Reshaping a minibinder against a folate pathway enzyme

The target is 2-amino-4-hydroxy-6-hydroxymethyldihydropteridine pyrophosphokinase from Bacteroidota: MEQLYLLLGGNLGDKQKIFTETERQIGLQLGEVVRKSHIYETEPWGFESDDLFWNQAMIVETALPETECLRIIHAIEEEVGRIRSNQQYSSRIIDVDILFYGDHVVNSQELEIPHPRMIGRKFVLVPLSEIASGKIHPVFGKTIAQLLTDCPDPLRVSILETPFVS

The starting design is a 75-residue minibinder: QRFKFSEESRKFFERLEKLMKEIFVLIVKGDNEKAKELLKEFEELFEKFIEDDPQADYYKSELKFQAKLVKEKLK

Predicted structure:
């Protein structure tokens, strides 16, 4: 078993239903969701949009190897997004990113673990720090808490007050 | 991604990202001297990037942070 660290992201449709359905599919196909953060809202930096982004971090215990996790994640994204995939190309119904897979480091054409864009983005580090502040980044040797403290990202990340299960 | 860049900016970022990926691989392999050499190349290319694009500024800040963390790791 390995711990699979995921980030859910979306800005369109009924986000509560989309995140709930995505979590359900993750639990059925990848493994047990053992922790999840609150949902956090962010403004879309770098382009004009009225739709706020939601992000939520999850830790999943999985027996599947990294490549199978990626394949299943893509299938989940397609199934959940298929309902509205033809409406807006520049916006996503749901994205599920792999942040970590245990302490593995993978650098292939299809898969990069740890996620290459996580360390400079508060919309990743804030929800992840809620559930995994002590996790050590296998390349830099810093905890998520340390990375968040040092992160230069000016974007505001706001907690969405919803019940959560730890 | 959710950011749009000019073609020139995109080419610079692709080169910078490729260098950073290679540096990560070298750090994991323990080849710190070659990682330092590639970090110098990264920093020289980064300084030559002159596109004044607000979306590019945000992304440049992220890449600069990664370079800082790599420099700290290699000391």
């Amino acid at each position: 078993m390995e711990q699979l660290y995921l980030l859910l992201g979306g800005n369109l449709g009924d986000k509560q239903k989309i995140f709930t359905e995505t979590e359900r599919q993750i639990g059925l196909q990848l493994g047990e969701v053992v922790r999840k953060s609150h949902i956090y809202e962010t403004e879309p930096w770098g382009f004009e949009s009225d739709d706020l982004f939601w992000n939520q971090a999850m830790i999943v215990e999985t027996a599947l190897p990294e490549t199978e996790c990626l394949r299943i994640i893509h299938a989940i994204e397609e199934e959940v997004g298929r309902i509205r995939s033809n409406q807006q190309y520049s916006s996503r119904i749901i994205d599920v990113d792999i942040l970590f897979y245990g302490d593995h480091v993978v650098n292939s054409q299809e898969l990069e673990i740890p996620h290459p864009r996580m360390i400079g983005r508060k919309f990743v580090l804030v929800p992840l720090s809620e559930i995994a502040s002590g996790k050590i980044h296998p390349v830099f040797g810093k905890t998520i808490a340390q990375l968040l403290t040092d992160c230069p990202d000016p974007l505001r990340v706001s907690i969405l007050e919803t019940p959560f299960v730890s | 991604q959710r950011f749009k860049f000019s073609e020139e900016s995109r080419k610079f970022f692709e080169r910078l990202e490729k260098l950073m990926k290679e540096i990560f691989v070298l750090i994991v392999k323990g080849d710190n001297e070659k990682a330092k050499e590639l970090l110098k190349e990264f920093e020289e290319l980064f300084e030559k990037f002159i596109e004044d694009d607000p979306q590019a500024d945000y992304y440049k800040s992220e890449l600069k942070f990664q370079a800082k963390l790599v420099k700290e790791k290699l000391k």

The site is built largely from loops. The target's Ile119, Val139, Phe140 and Leu147 offer nonpolar surface, with charges nearby at Glu112, Arg117, Arg121 and Lys142. The binder lays helices 1 and 3 across this region, while its N-terminal loop reaches the target's Trp45 and Phe47.

Each design makes one or more swaps in the best binder so far, the incumbent. All structures and outcomes here come from computational prediction, with nothing measured at the bench.

1. What Q1M/D57A does, basically, is leave predicted binding as it was. Neither the binder's N-terminal Gln1 nor its Asp57 in helix 3 has a lasting contact with the target, and their replacements find none either. The starting design remains the incumbent.

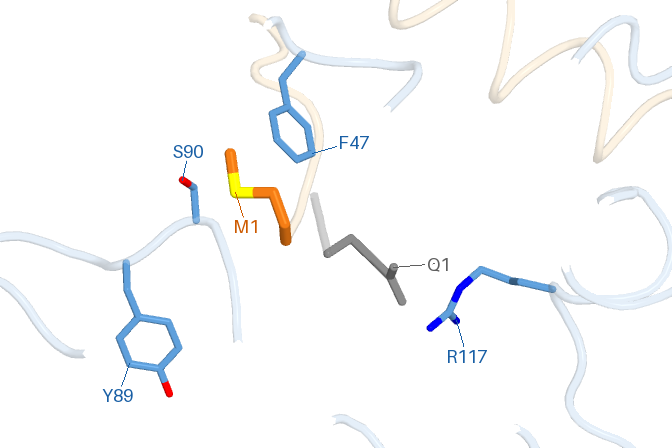
Q1M is shown with target Phe47, Tyr89, Ser90 and Arg117, the old side chain in gray, the new one in orange and the target residues in blue. Here and below, any dashes link polar atoms that lie close in one sampled model; the discussion ignores those that don't recur across predictions.

2. With F65R in place, the binder is predicted to underperform the incumbent. Its Phe65, in helix 3, lies against the target's Ile119, Gly120 and the stretch from Asp150 to Pro152. A long, charged side chain may be a poor fit for this mostly nonpolar patch, although the new complex is too uncertain to say where the arginine goes. The swap is dropped.

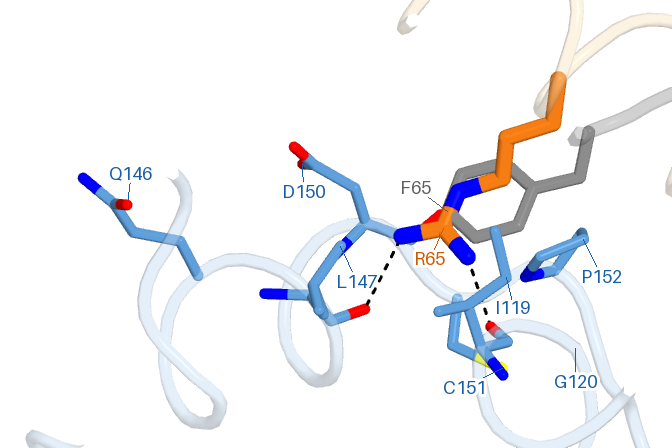
F65R is shown with target Ile119, Gly120, Leu147 and Asp150 through Pro152.

3. It would seem that Y58F/F65S leaves predicted affinity for the target far lower. In helix 3, the binder's Tyr58 rests against target residues including Trp45 and Arg121, and hydrogen bonds to Asp153. The swaps remove its hydroxyl along with the ring at position 65, and no reliable binding arrangement emerges. Either loss could contribute, and neither swap is kept.

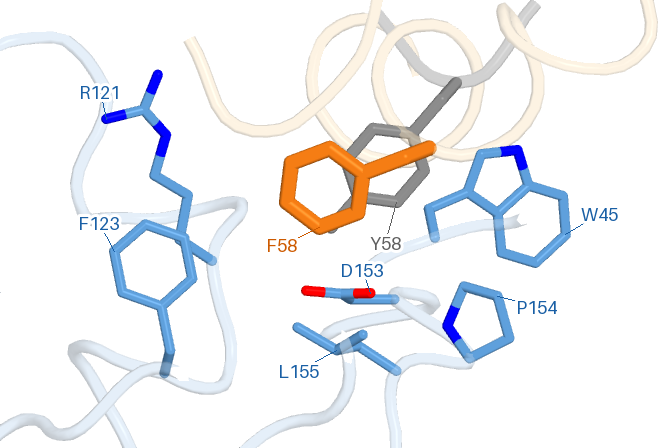
Y58F is shown with target Trp45, Arg121, Phe123 and Asp153 through Leu155.

4. With K21M/F24S, the design likely ranks above the incumbent in predicted binding. In helix 1, Lys21 gives up a salt bridge to the target's Glu112, while the flexible, uncharged Met21 lies against both Glu112 and Asn107. The binder's Phe24 touches target Val139 and Phe140, whereas Ser24 reaches only Val139. The binder's Val28 now meets Val139 too, so losing the bulky ring may let the helix settle differently. The credit cannot be divided, and both swaps enter the new incumbent.

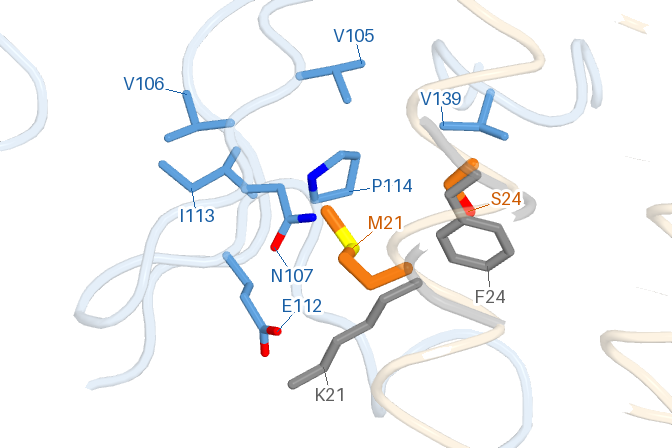
K21M/F24S is shown with target residues including Val105, Asn107, Glu112 and Val139.

5. What E62S does is boost predicted binding. In helix 3, Glu62 forms a salt bridge with the target's Arg121 and touches Arg117 and Gly120. Ser62 instead hydrogen bonds to the backbone of target Ile119. The binder's Phe65 also picks up target Gly120, and its Leu69 picks up Leu147. A short polar side chain may let the helix sit more snugly, which seems to be worth more than the charge pair. Ser62 is carried forward.

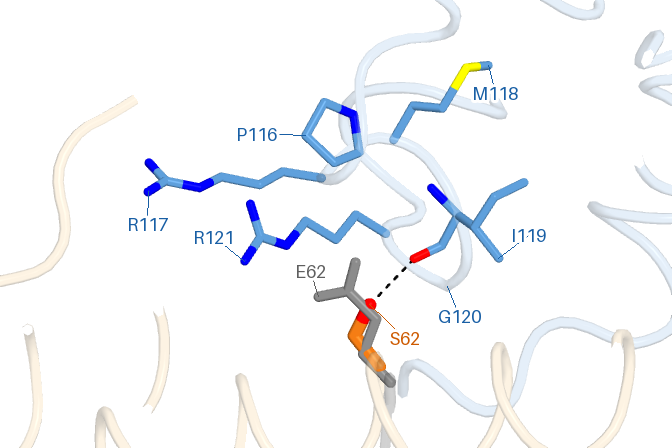
E62S is shown with the target stretch from Pro116 to Arg121.

6. With L69M in place, the binder falls short of the incumbent in the prediction. Leu69, in helix 3, nestles against the target's Phe140, Lys142 and Leu147. Methionine keeps Phe140 and Lys142 but trades Leu147 for Ile119. Both side chains are nonpolar, so shape is the likely issue: branched leucine may fill this space better than a flexible, unbranched chain. Leu69 stays.

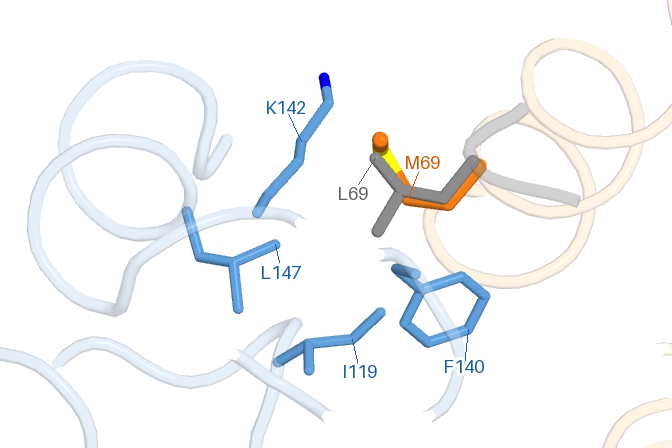
L69M is shown with target Ile119, Phe140, Lys142 and Leu147.

7. It would seem that Q1M/Q66F leaves computed affinity higher. In helix 3, Gln66 touches the target's Ile119 and hydrogen bonds to the backbone of Pro116, while Phe66 meets target Phe140. At the binder's N terminus, Gln1 by now rests on target Phe53 and Phe123, but Met1 only grazes Trp45. Elsewhere, binder Met20, Ser61 and Lys73 gain contacts with target Pro116, Pro152 and Phe140, respectively. Binder Tyr58 loses its hold on Asp153, and Ser62 its bond to Ile119. Pairing aromatic rings is a plausible source of the gain, especially as Q1M changes little in design 1, but Q66F is not tested alone. Both swaps are kept.

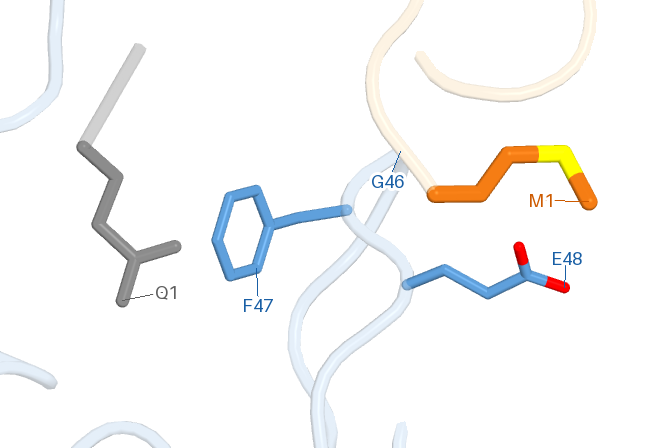
Q1M is shown with target Gly46, Phe47 and Glu48, with the old binder laid onto the new pose.

8. With Y58F, the design likely ranks alongside the incumbent in modelled binding. The binder's Tyr58 leans on target Trp45 and Arg121, with a backbone hydrogen bond to the latter. Phe58 keeps only Trp45, which suggests that the ring is enough in this setting. With nothing gained, Tyr58 stays.

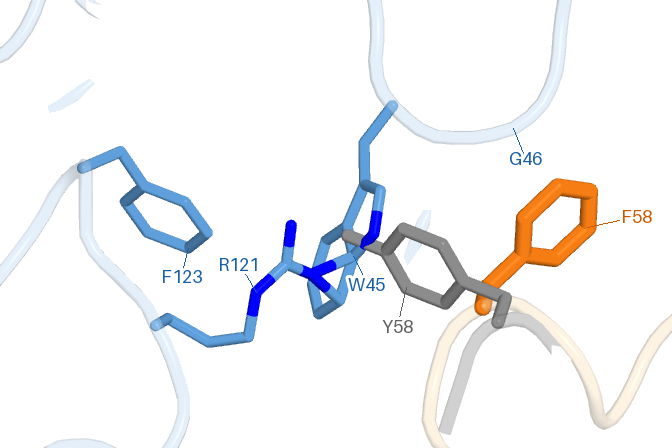
Y58F is shown with target Trp45, Gly46, Arg121 and Phe123.

9. What E17N/F65T/K68R does, basically, is strengthen predicted binding. In helix 1, Asn17 replaces a salt bridge to the target's Arg117 with a hydrogen bond. In helix 3, Thr65 sits on target Ile119 and Gly120, whereas Phe65 lies against Leu147 and Asp150 through Pro152. The binder's Lys68 has no lasting partner, but Arg68 hydrogen bonds to the backbone of Asp150, perhaps making up for the departed ring. Binder Met20 and Tyr59 also gain contact with Arg117, and Ser61 leaves target Pro152 to bond with the backbone of Gly120. Position 65 evidently need not be aromatic in this company. The three swaps share the credit and all go forward.

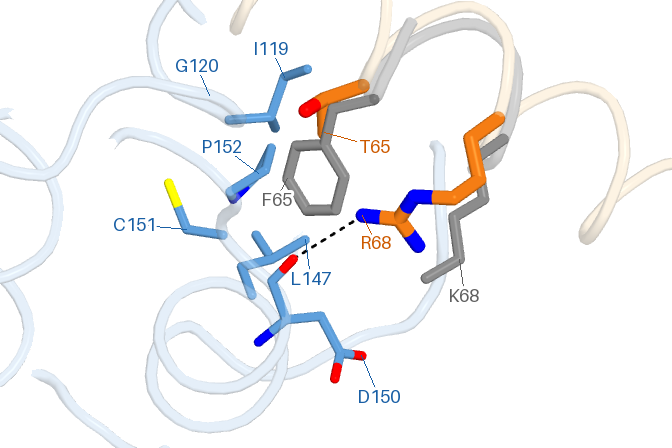
F65T/K68R is shown with target Ile119, Gly120, Leu147 and Asp150 through Pro152.

10. With Q55K/D57A in place, the binder is expected to roughly match the incumbent. In helix 3, Gln55 just brushes the target's Trp45, while Lys55 lies against Phe47. Binder position 57 touches Trp45 as either aspartate or alanine. Charge at this edge of the interface seems to matter little, and the incumbent stands.

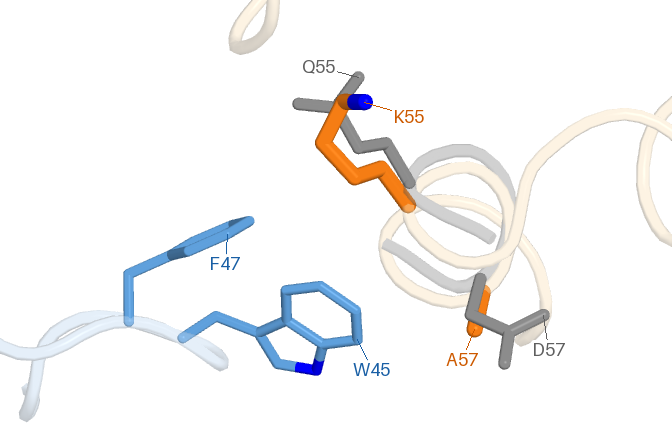
Q55K/D57A is shown with target Trp45 and Phe47.

11. It appears that R2K/S24V/S61T leaves predicted affinity far lower. In the binder's opening loop, Arg2 rests on target Phe53, whereas Lys2 ends up near the like charge of target Arg92. In helix 3, Thr61 touches target Pro152 and Asp153 but lacks serine's hydrogen bond to the Gly120 backbone. Val24 still meets target Val139, yet other helix 1 contacts shift: Val28 moves from Val139 to Val105, Val25 gains Asn107, and Phe13 loses Arg117. Repulsion, the missing bond and extra bulk could each contribute. All three swaps are discarded.

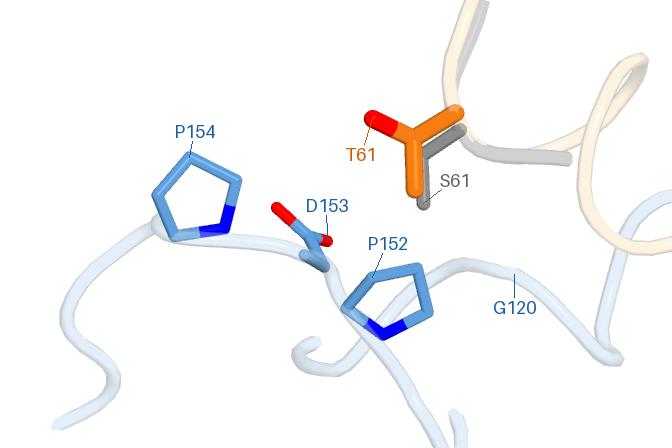
S61T is shown with target Gly120, Pro152, Asp153 and Pro154.

12. With Y58F, the design likely ranks below the incumbent in computed binding. The binder's Phe58 retains tyrosine's packing against target Trp45 and Arg121, as well as the backbone hydrogen bond, so the contacts do not explain the drop. The same swap is neutral in design 8, a reminder that a result need not transfer between backgrounds. Tyr58 is retained.

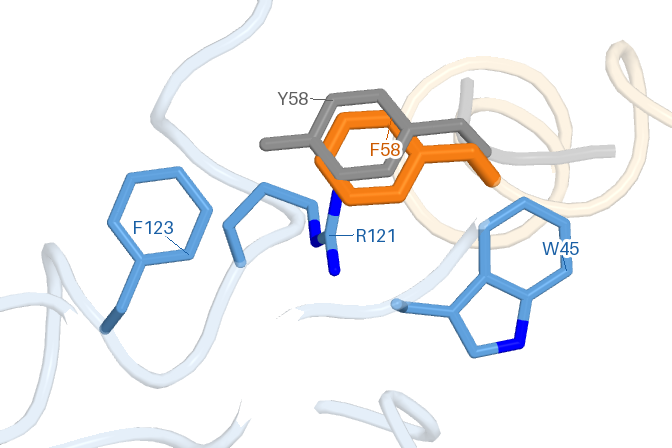
Y58F is shown with target Trp45, Arg121 and Phe123.

13. What V70T does, in effect, is leave predicted binding unchanged. Val70, in helix 3, sits against the target's Phe140, and the similarly shaped but more polar threonine only skims it. This contact may be secondary, since binder Phe66 and Leu69 also cover that ring. The incumbent keeps Val70.

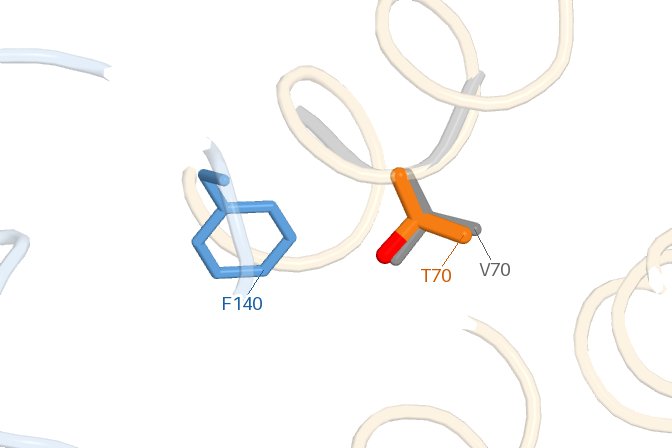
V70T is shown with target Phe140.

14. With Y58F/L69M in place, the binder is predicted to fall far behind the incumbent. The swaps alter separate parts of helix 3: Tyr58 faces target Trp45 and Arg121, and Leu69 faces Ile119, Phe140, Lys142 and Leu147. The new binder cannot be placed reliably, so its contacts are unknown. Each swap has already been costly alone, in designs 12 and 6, and those costs may compound. Neither is adopted.

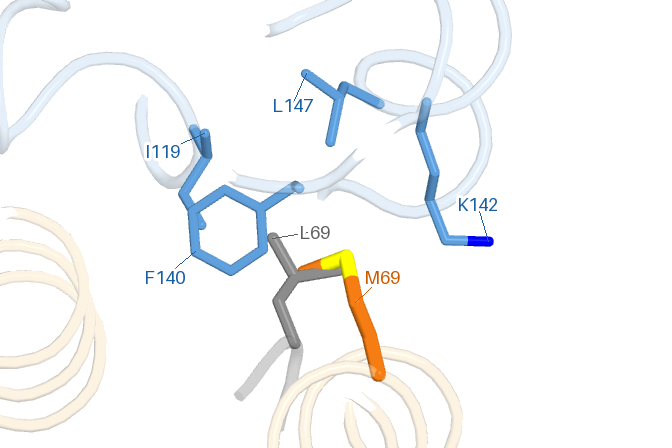
L69M is shown among target Ile119, Phe140, Lys142 and Leu147.

15. It would seem that F3M/F13L/F66L leaves modelled affinity much lower. In the binder's loop, Met3 loses phenylalanine's contact with target Trp45. In helix 1, Leu13 hardly reaches target Arg117, on which Phe13 rests. Leu66 still touches target Ile119 and Phe140, but binder Val28 loses Val139, Leu69 loses Leu147, and Arg68 loses its bond to Asp150. The broad rings may help seat the whole binder, though their separate roles cannot be told apart. The incumbent holds.

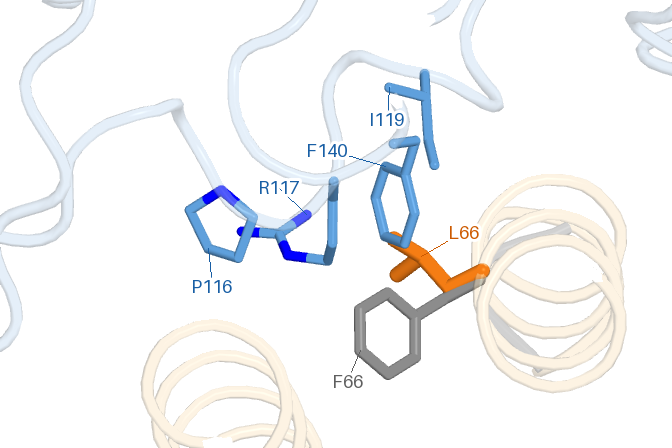
F66L is shown with target Pro116, Arg117, Ile119 and Phe140.

The best binder overall is design 9, which carries Q1M/E17N/K21M/F24S/E62S/F65T/Q66F/K68R relative to the start. It ranks far above the starting design in predicted binding, and its interface is modelled with confidence.

Its sequence is: MRFKFSEESRKFFERLNKLMMEISVLIVKGDNEKAKELLKEFEELFEKFIEDDPQADYYKSSLKTFARLVKEKLK

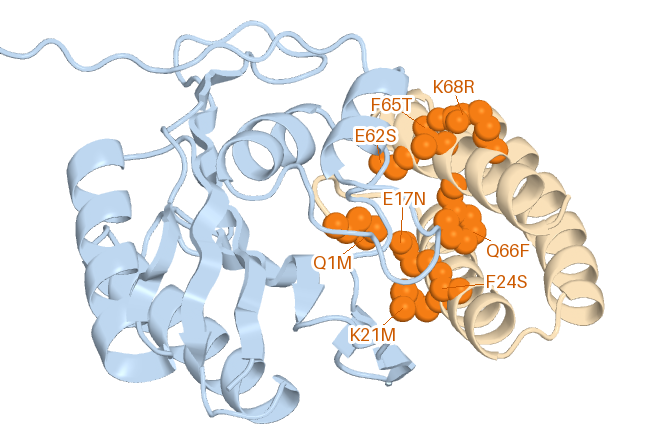
The final complex is shown with the target in pale blue, the binder in pale orange and the side chains that differ from the start as orange spheres.

So what does this target want? The predictions favor nonpolar cover for its Ile119, Phe140 and Leu147, supplied by the binder's Phe66 and Leu69 and bordered by a salt bridge from Glu72 to target Lys142. Against the target's loop from Arg117 to Arg121, they favor small polar side chains that can bond to backbone, namely binder Ser62 and probably Ser61. Binder Thr65 is favored as part of a set with Asn17 and Arg68, the last reaching the backbone of target Asp150.

On helix 1, the favored pairing is Met21 by target Asn107 and Glu112 with a small Ser24 by Val139. The predictions also support keeping the binder's Phe3 and Tyr58 on target Trp45, and its Phe13 on Arg117. Binder positions 55, 57 and 70 tolerate the swaps tried.

The predictions argue against glutamate at binder position 62, arginine at 65, methionine at 69 and, in the final background, phenylalanine at 58. They strongly disfavor R2K/S24V/S61T as a set, and likewise removing the rings at 3, 13 and 66 together. Overall, they favor close packing and hydrogen bonds to the target's backbone, even where these come at the price of a salt bridge.